A minibinder against a Rickettsieae histidine phosphatase family protein

The starting design was a helical minibinder of 65 residues, set against a histidine phosphatase family protein from Rickettsieae, or possibly one domain of it. All structures here were computed, and the effect of each substitution was likewise inferred from a predicted interface, with nothing measured.

Target sequence: MSLTKKFIFVRHGSTDWNMDLLHLGFKDYQLNLTGIKEARNAAITISEYLKKIHAKKATLISSNLNRAKETAQIISDYNKLPIFYNSNLNERYFGEHNNKLITPEEETSFDRRVATTILDILLKKHDNLIIVSHLEVFKSIQKTLINNYLLEYIQKGQVMVFTYNNSSQWSLGSIVSIMGLLPDEDFLNQF

Starting binder sequence: SQAALELAAFFIDRGNFELLSAFVPFAIRLEYGADPRPELADVQRALESGSPEEREAFERWMRRQ

Structure prediction before any mutation:
Amino acid sequence: MSLTKKFIFVRHGSTDWNMDLLHLGFKDYQLNLTGIKEARNAAITISEYLKKIHAKKATLISSNLNRAKETAQIISDYNKLPIFYNSNLNERYFGEHNNKLITPEEETSFDRRVATTILDILLKKHDNLIIVSHLEVFKSIQKTLINNYLLEYIQKGQVMVFTYNNSSQWSLGSIVSIMGLLPDEDFLNQF
Amino acid sequence: SQAALELAAFFIDRGNFELLSAFVPFAIRLEYGADPRPELADVQRALESGSPEEREAFERWMRRQ
């Protein structure tokens, strides 16, 4: 009667910070070239992991912000996986937006939507769950599951695994591709 | 499962992440039909340091399971 629960968390790939678009109220930046390469590396990392655990099926659930959608799409295309979108996985909104009076997302409200969303997702029986989202969401998930911050920063495109074991503890580990140990841009460009 | 989400939201609104982090795995075990008794002990310990309102809310939720 062992119940082990795992899910993968991916931070979206890099985008270009664009002062002109920010002043026009556009916060939904697309991946830049580096971000596409980061997403391709995440896709390969996930492919190797799924093979290692003998998984034939996995499901992506992504923030619906463009940078997360594009990261999830690259992972999906490489691994032939379905994607579902959930705006409650969107990054915390801080209200810095072209001089409009927009209320920043209060920390409790942000933690509430992340916690209820992650619990709802985990209560469903997904085959090998993969979440594509953002740094503040990653931190809030740790607060929800662990009541602590084991890791306050992950790189864009980094692939993390949350694992619940029979000792009633969550653990957190990074997955690294064998190809990630070989800096070969020609390989990454094969996508 | 909607009732579990509402209870989690209640704990968050009160800032009780100790109770929330114990409750989440308990709720998951119940949903999957596994024996939740180990996680119940963790929840009970967190309830001892929580408020009467949190205890009542958890007990009300439990009666519906």
């Amino acid at each position: 009667m062992s119940l082990t629960k795992k899910f993968i968390f991916v931070r979206h790939g890099s985008t270009d910070w664009n002062m002109d678009l920010l002043h026009l109220g556009f916060k939904d930046y697309q991946l830049n070239l580096t971000g596409i390469k980061e997403a391709r590396n995440a896709a390969i990392t996930i492919s190797e992991y799924l093979k290692k655990i003998h998984a034939k099926k996995a499901t992506l659930i992504s923030s619906n912000l463009n940078r997360a959608k594009e990261t999830a799409q690259i992972i999906s295309d490489y691994n032939k996986l379905p994607i579902f979108y959930n705006s409650n996985l969107n990054e915390r909104y801080f209200g810095e937006h072209n001089n409009k009076l927009i209320t920043p997302e209060e920390e409790t409200s942000f933690d509430r939507r992340v916690a209820t969303t992650i619990l709802d997702i985990l209560l469903k029986k997904h085959d090998n769950l993969i979440i594509v989202s953002h740094l503040e969401v990653f931190k809030s998930i740790q607060k929800t599951l662990i009541n602590n911050y084991l890791l306050e920063y992950i790189q864009k495109g980094q692939v993390m695994v949350f694992t619940y074991n029979n000792s009633s503890q969550w653990s957190l580990g990074s997955i690294v591709s064998i190809m990630g140990l070989l800096p070969d841009e020609d390989f990454l460009n094969q996508f | 499962s909607q009732a579990a989400l509402e209870l989690a939201a209640f704990f968050i609104d009160r800032g009780n992440f100790e109770l929330l982090s114990a409750f989440v795995p308990f709720a998951i075990r119940l949903e999957y039909g596994a024996d939740p008794r180990p996680e119940l002990a963790d929840v009970q310990r967190a309830l001892e340091s929580g408020s009467p309102e949190e205890r009542e809310a958890f007990e009300r939720w439990m009666r519906r399971q």

The binder's first helix lay along a target helix, with Leu5 against the target's Thr116, Leu119 and Asp120, Ala9 and Ile12 against its Arg112, and Asp13 in a salt bridge with that arginine. The second helix, from Phe17 to Tyr32, ran from the target's Asp111 and Lys143 past Leu119, Leu122 and Tyr164 to Lys5. From the third helix, Glu39 hydrogen-bonded to the target's Tyr164. Each variant was compared with the parent sequence, the best design up to that point.

Glu54Asp, in the binder's fourth helix, was computed to be favorable. The substitution kept the negative charge on a shorter side chain. Neither residue touched the target consistently, so the contacts did not explain the gain. This variant became the parent sequence.

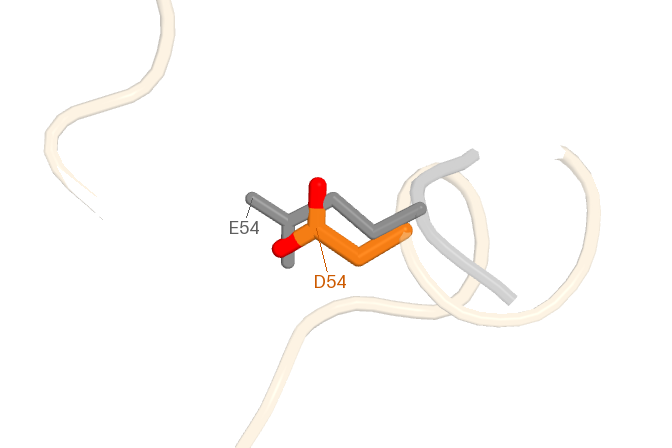
Glu54Asp, with no target residue near enough to draw; close-ups show the old side chain in gray, the new one in orange and target residues in blue. Each close-up shows one of several predicted models, with close polar atoms joined by dashes; the text counts only contacts that most of the models share.

With Pro25Arg, in the second helix, predicted binding was much stronger. Proline had rested against the target's Tyr164. Arginine kept that contact, extended to Trp170 and hydrogen-bonded to the backbone of Ser168. Nearby, the binder's Arg29 moved from the target's Met1 and Leu3 to Tyr164, and its Ala34 met Leu3, while its Val24 lost touch with Leu145. Arginine probably suited the site because it can lie against aromatic rings while donating hydrogen bonds at its tip, and removing a proline may also have steadied the helix. The substitution was carried forward.

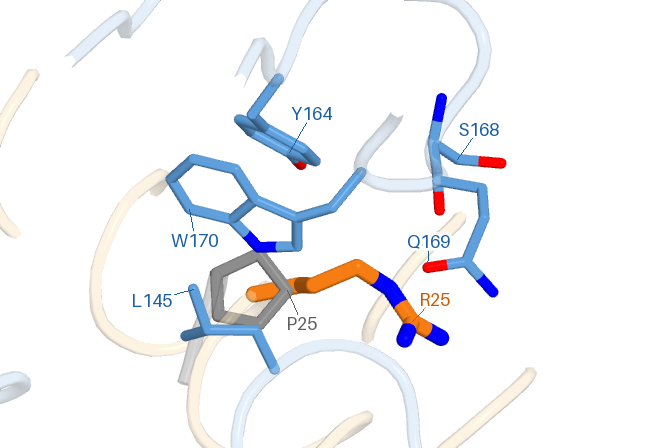
Pro25Arg beside the target's Tyr164, Ser168 and Trp170.

Leu20Met made the binder far less likely to bind, by the model. Leucine had sat against the target's Thr144, but the variant could not be placed reliably, leaving no new contacts to examine. A compact, branched side chain may have fitted here better than a longer, flexible one. Leu20 stayed.

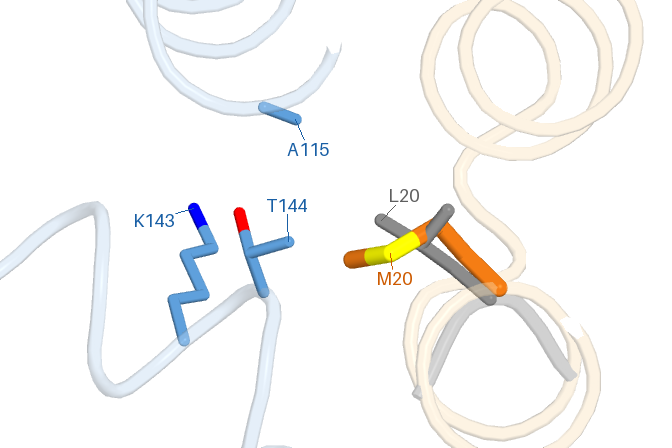
Leu20Met, overlaid on the parent's pose, near the target's Ala115, Lys143 and Thr144.

Phe17Thr was predicted to be harmless, though no improvement. The phenyl ring had touched the target's Asp111 and Lys143; threonine held on to Lys143, gave up Asp111 and formed a hydrogen bond with Asn147. A ring seemed dispensable among these polar neighbors. The parent sequence was unchanged.

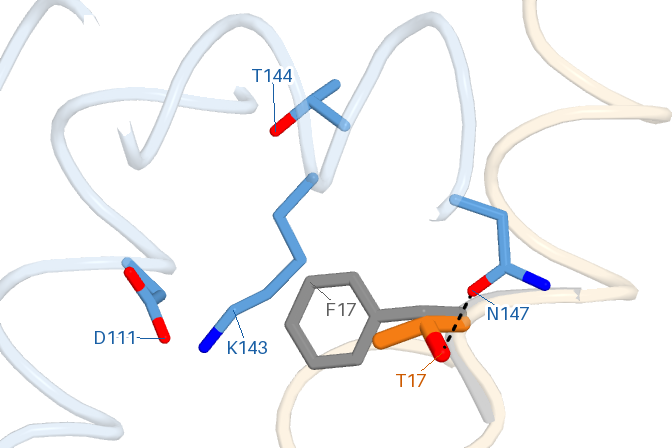
Phe17Thr among the target's Asp111, Lys143 and Asn147.

Ile28Leu, further along the second helix, was computed to be unfavorable. Both isomers lay against the target's Leu122, so the contacts offered no explanation. Moving the branch point may have spoiled a close hydrophobic fit, and isoleucine was retained.

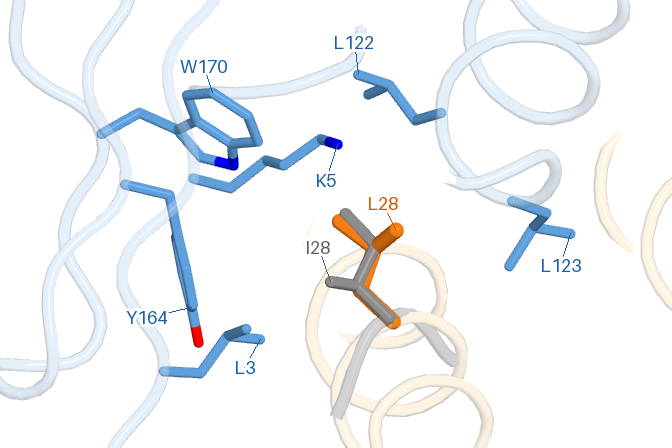
Ile28Leu near the target's Leu122, Leu123 and Tyr164.

Ala34Tyr, in the loop after that helix, weakened predicted binding. Tyrosine preserved alanine's contact with the target's Leu3 and added Ser2, but the binder's Tyr32 lost its contact with Leu3 and its Arg29 no longer lay against Tyr164. The bulky ring apparently disturbed its neighbors, and it was not kept.

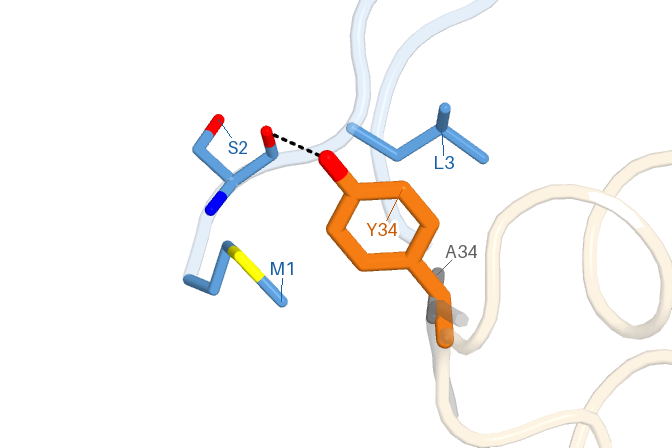
Ala34Tyr beside the target's Met1, Ser2 and Leu3.

Ser21Tyr was predicted to be very harmful. Serine, in the second helix, had nestled against the target's Leu145, whereas the variant had no dependable binding arrangement. There was probably too little room for a ring at the end of this target helix. Serine remained.

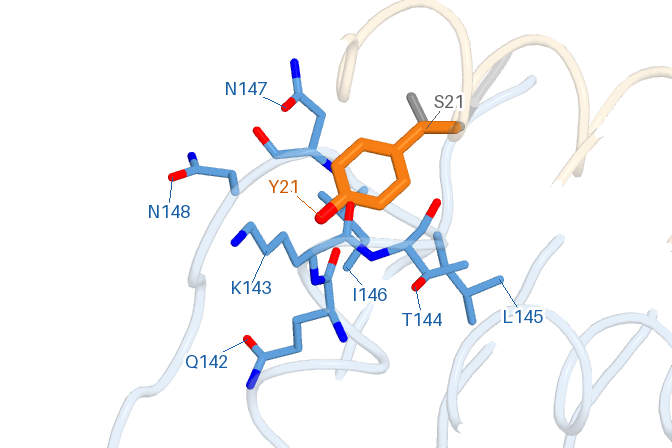
Ser21Tyr, overlaid on the parent's pose, near the target's Thr144, Leu145 and Ile146.

Tyr32Phe left predicted binding about the same. Tyrosine, at the end of the second helix, had hydrogen-bonded to the target's Lys5 and to the backbone of Leu122 and Lys125. Phenylalanine lost those bonds but stayed against Leu3 and Lys5, and touched Leu123 and Lys124 in place of Lys125. Ring packing seemed sufficient, perhaps because exposed hydrogen bonds compete with water. The parent sequence kept tyrosine.

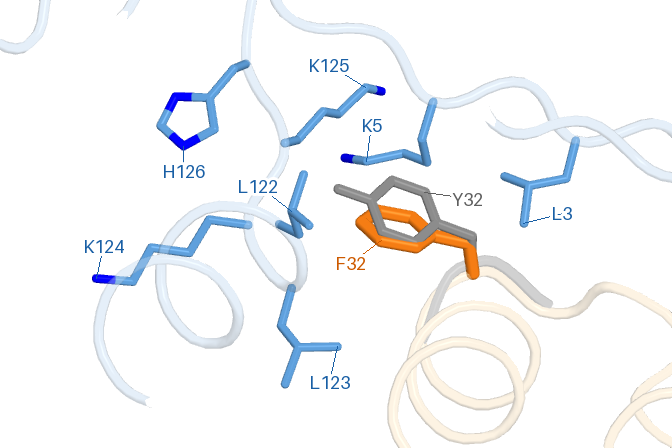
Tyr32Phe among the target's Leu3, Lys5 and Leu122 to Lys125.

Ser21Glu was computed to be unfavorable. Glutamate traded serine's contact with the target's Leu145 for Ile146 and Asn147, and the binder's Arg29 gained a hydrogen bond to Asn166. Together with the tyrosine result, this suggested that the position needed a small side chain, though a charge beside hydrophobic residues may also have been costly. The variant was dropped.

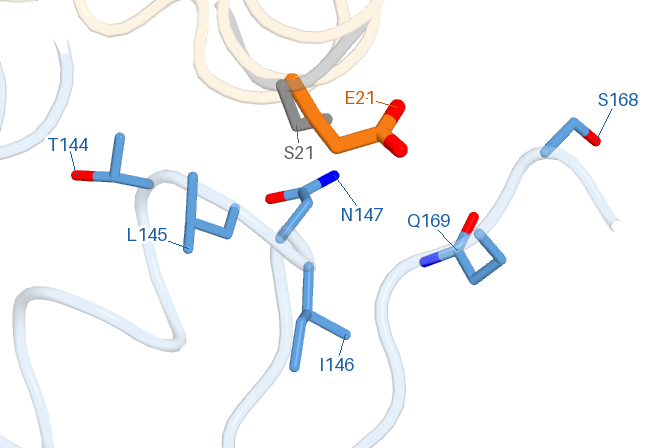
Ser21Glu beside the target's Leu145, Ile146 and Asn147.

With Ile12Tyr, in the first helix, predicted binding was much weaker. Isoleucine had fitted against the target's Asp111, Arg112 and Ala115. Tyrosine lay against Arg112 and Thr116, its backbone hydrogen-bonded to Arg112, and the whole binder shifted. New contacts formed, but the binder's Ala9 and Asp13 lost their hold on Arg112, salt bridge included, and its Leu20 left Thr144. The ring was probably too large for the original arrangement, and it was rejected.

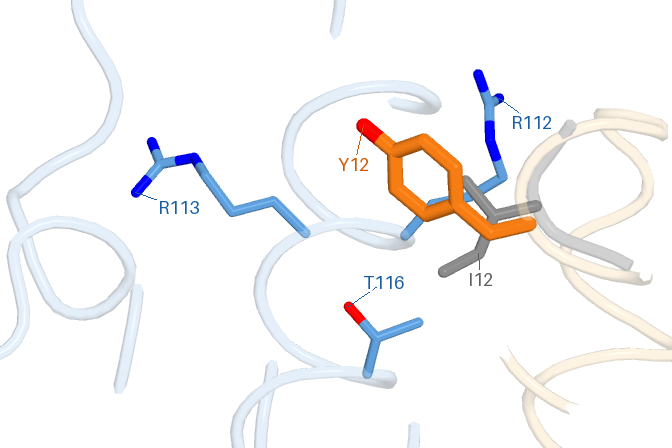
Ile12Tyr, with the parent overlaid on the variant's pose, near the target's Arg112, Arg113 and Thr116.

Arg29Phe, in the second helix, was predicted to be harmful. Phenylalanine touched the target's Leu3 and Tyr164 but could not reproduce arginine's hydrogen bond to Tyr164, and the binder's Arg25 also lost its bond to the Ser168 backbone. Added hydrophobic contact did not appear to repay the loss of this polar network, so Arg29 stayed.

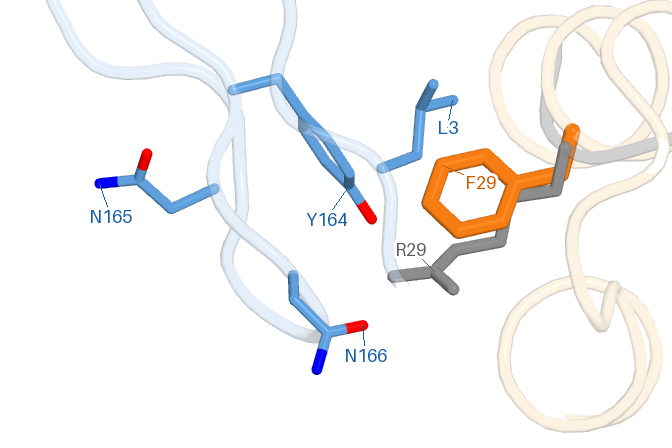
Arg29Phe near the target's Leu3, Tyr164 and Asn166.

Arg25Gln made the binder less likely to bind, by the model. Glutamine still lay against the target's Tyr164 and Trp170, but hydrogen-bonded to Trp170 and the Leu145 backbone instead of Ser168. The binder's Arg29 lost its bond to Tyr164, and its Ser21 slipped off Leu145. Arginine's reach or charge thus seemed to matter beyond simply replacing proline, and it was retained.

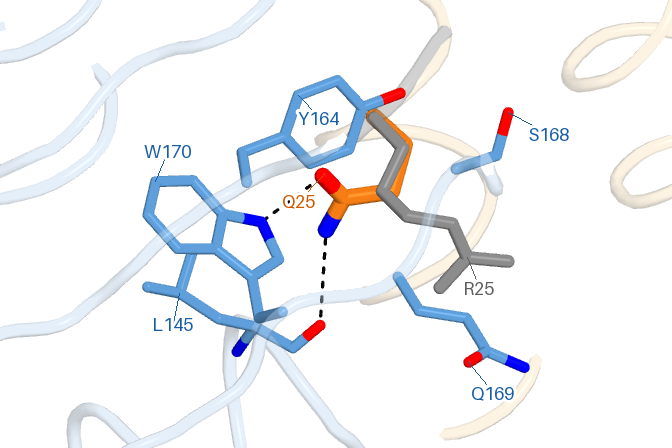
Arg25Gln among the target's Leu145, Tyr164, Ser168 and Trp170.

Phe17His was computed to be neutral. Like threonine, histidine kept the contact with the target's Lys143 and lost the one with Asp111, again suggesting a tolerant position. It was not carried forward.

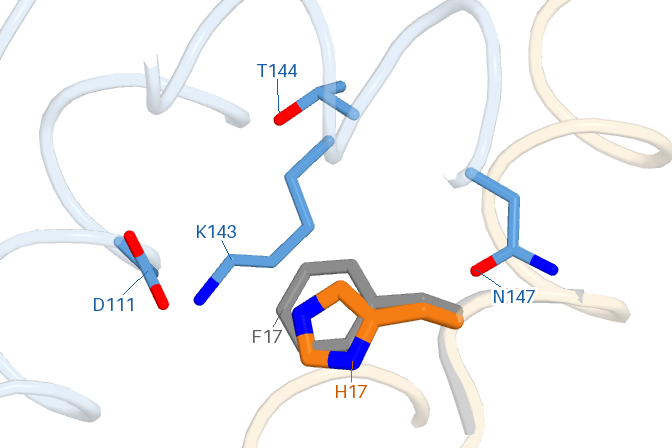
Phe17His near the target's Asp111, Lys143 and Asn147.

Ile12Leu was computed to be strongly unfavorable. Where isoleucine had met the target's Asp111, Arg112 and Ala115, its isomer yielded no trustworthy placement. Size alone could not account for this; leucine, like tyrosine, branches farther from the backbone and may have pushed bulk into the target helix. The parent sequence stood.

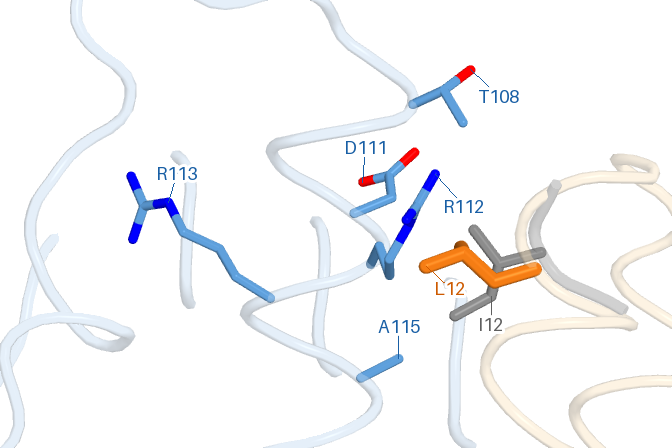
Ile12Leu, overlaid on the parent's pose, near the target's Asp111, Arg112 and Ala115.

Ile12Val was predicted to be helpful. Valine kept the contacts with the target's Asp111 and Arg112 and relinquished Ala115, while the binder's distant Tyr32 gained a hydrogen bond to the Lys124 backbone. That bond had also appeared in both neutral variants at position 17, so it was an unlikely explanation. More plausibly, valine preserved isoleucine's branching next to the backbone while easing a tight fit. The substitution was kept.

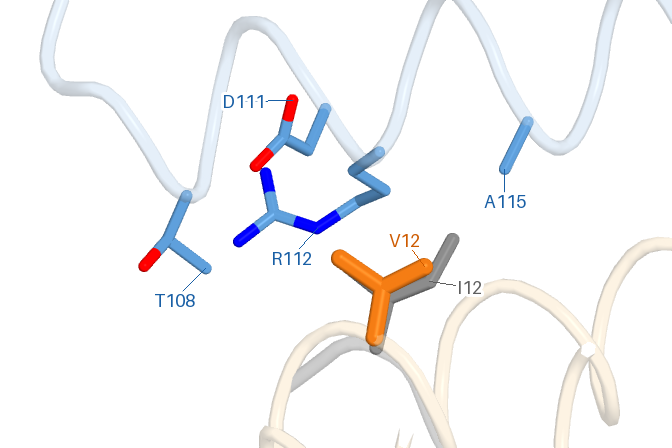
Ile12Val beside the target's Asp111, Arg112 and Ala115.

The best design overall therefore carried Ile12Val, Pro25Arg and Glu54Asp. Its interface was modelled with confidence, and its predicted binding was much stronger than that of the starting design.

Final binder sequence: SQAALELAAFFVDRGNFELLSAFVRFAIRLEYGADPRPELADVQRALESGSPEDREAFERWMRRQ

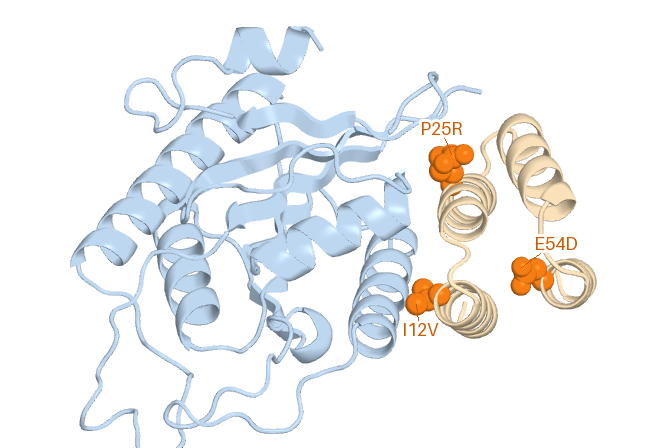
The final complex, with the target in pale blue, the binder in pale orange and the substituted side chains as orange spheres.

The predictions favored a binder with closely fitted aliphatic side chains against the target's helices: a small, beta-branched valine at position 12 beside Arg112, leucine at 20 against Thr144 and isoleucine at 28 against Leu122. They favored arginine at 25 and 29, where the target offered Tyr164, Trp170 and the Ser168 backbone, and small residues at 21 and 34. Position 32 accepted either tyrosine or phenylalanine, and position 17 tolerated polar replacements. The binder's Leu5, Val24 and Asp13 salt bridge persisted but were never varied, and the preference for aspartate at 54 remained unexplained. The changes to avoid were added bulk at 12, 21 or 34, loss of either arginine, and seemingly conservative swaps to leucine at 12 or 28 or to methionine at 20.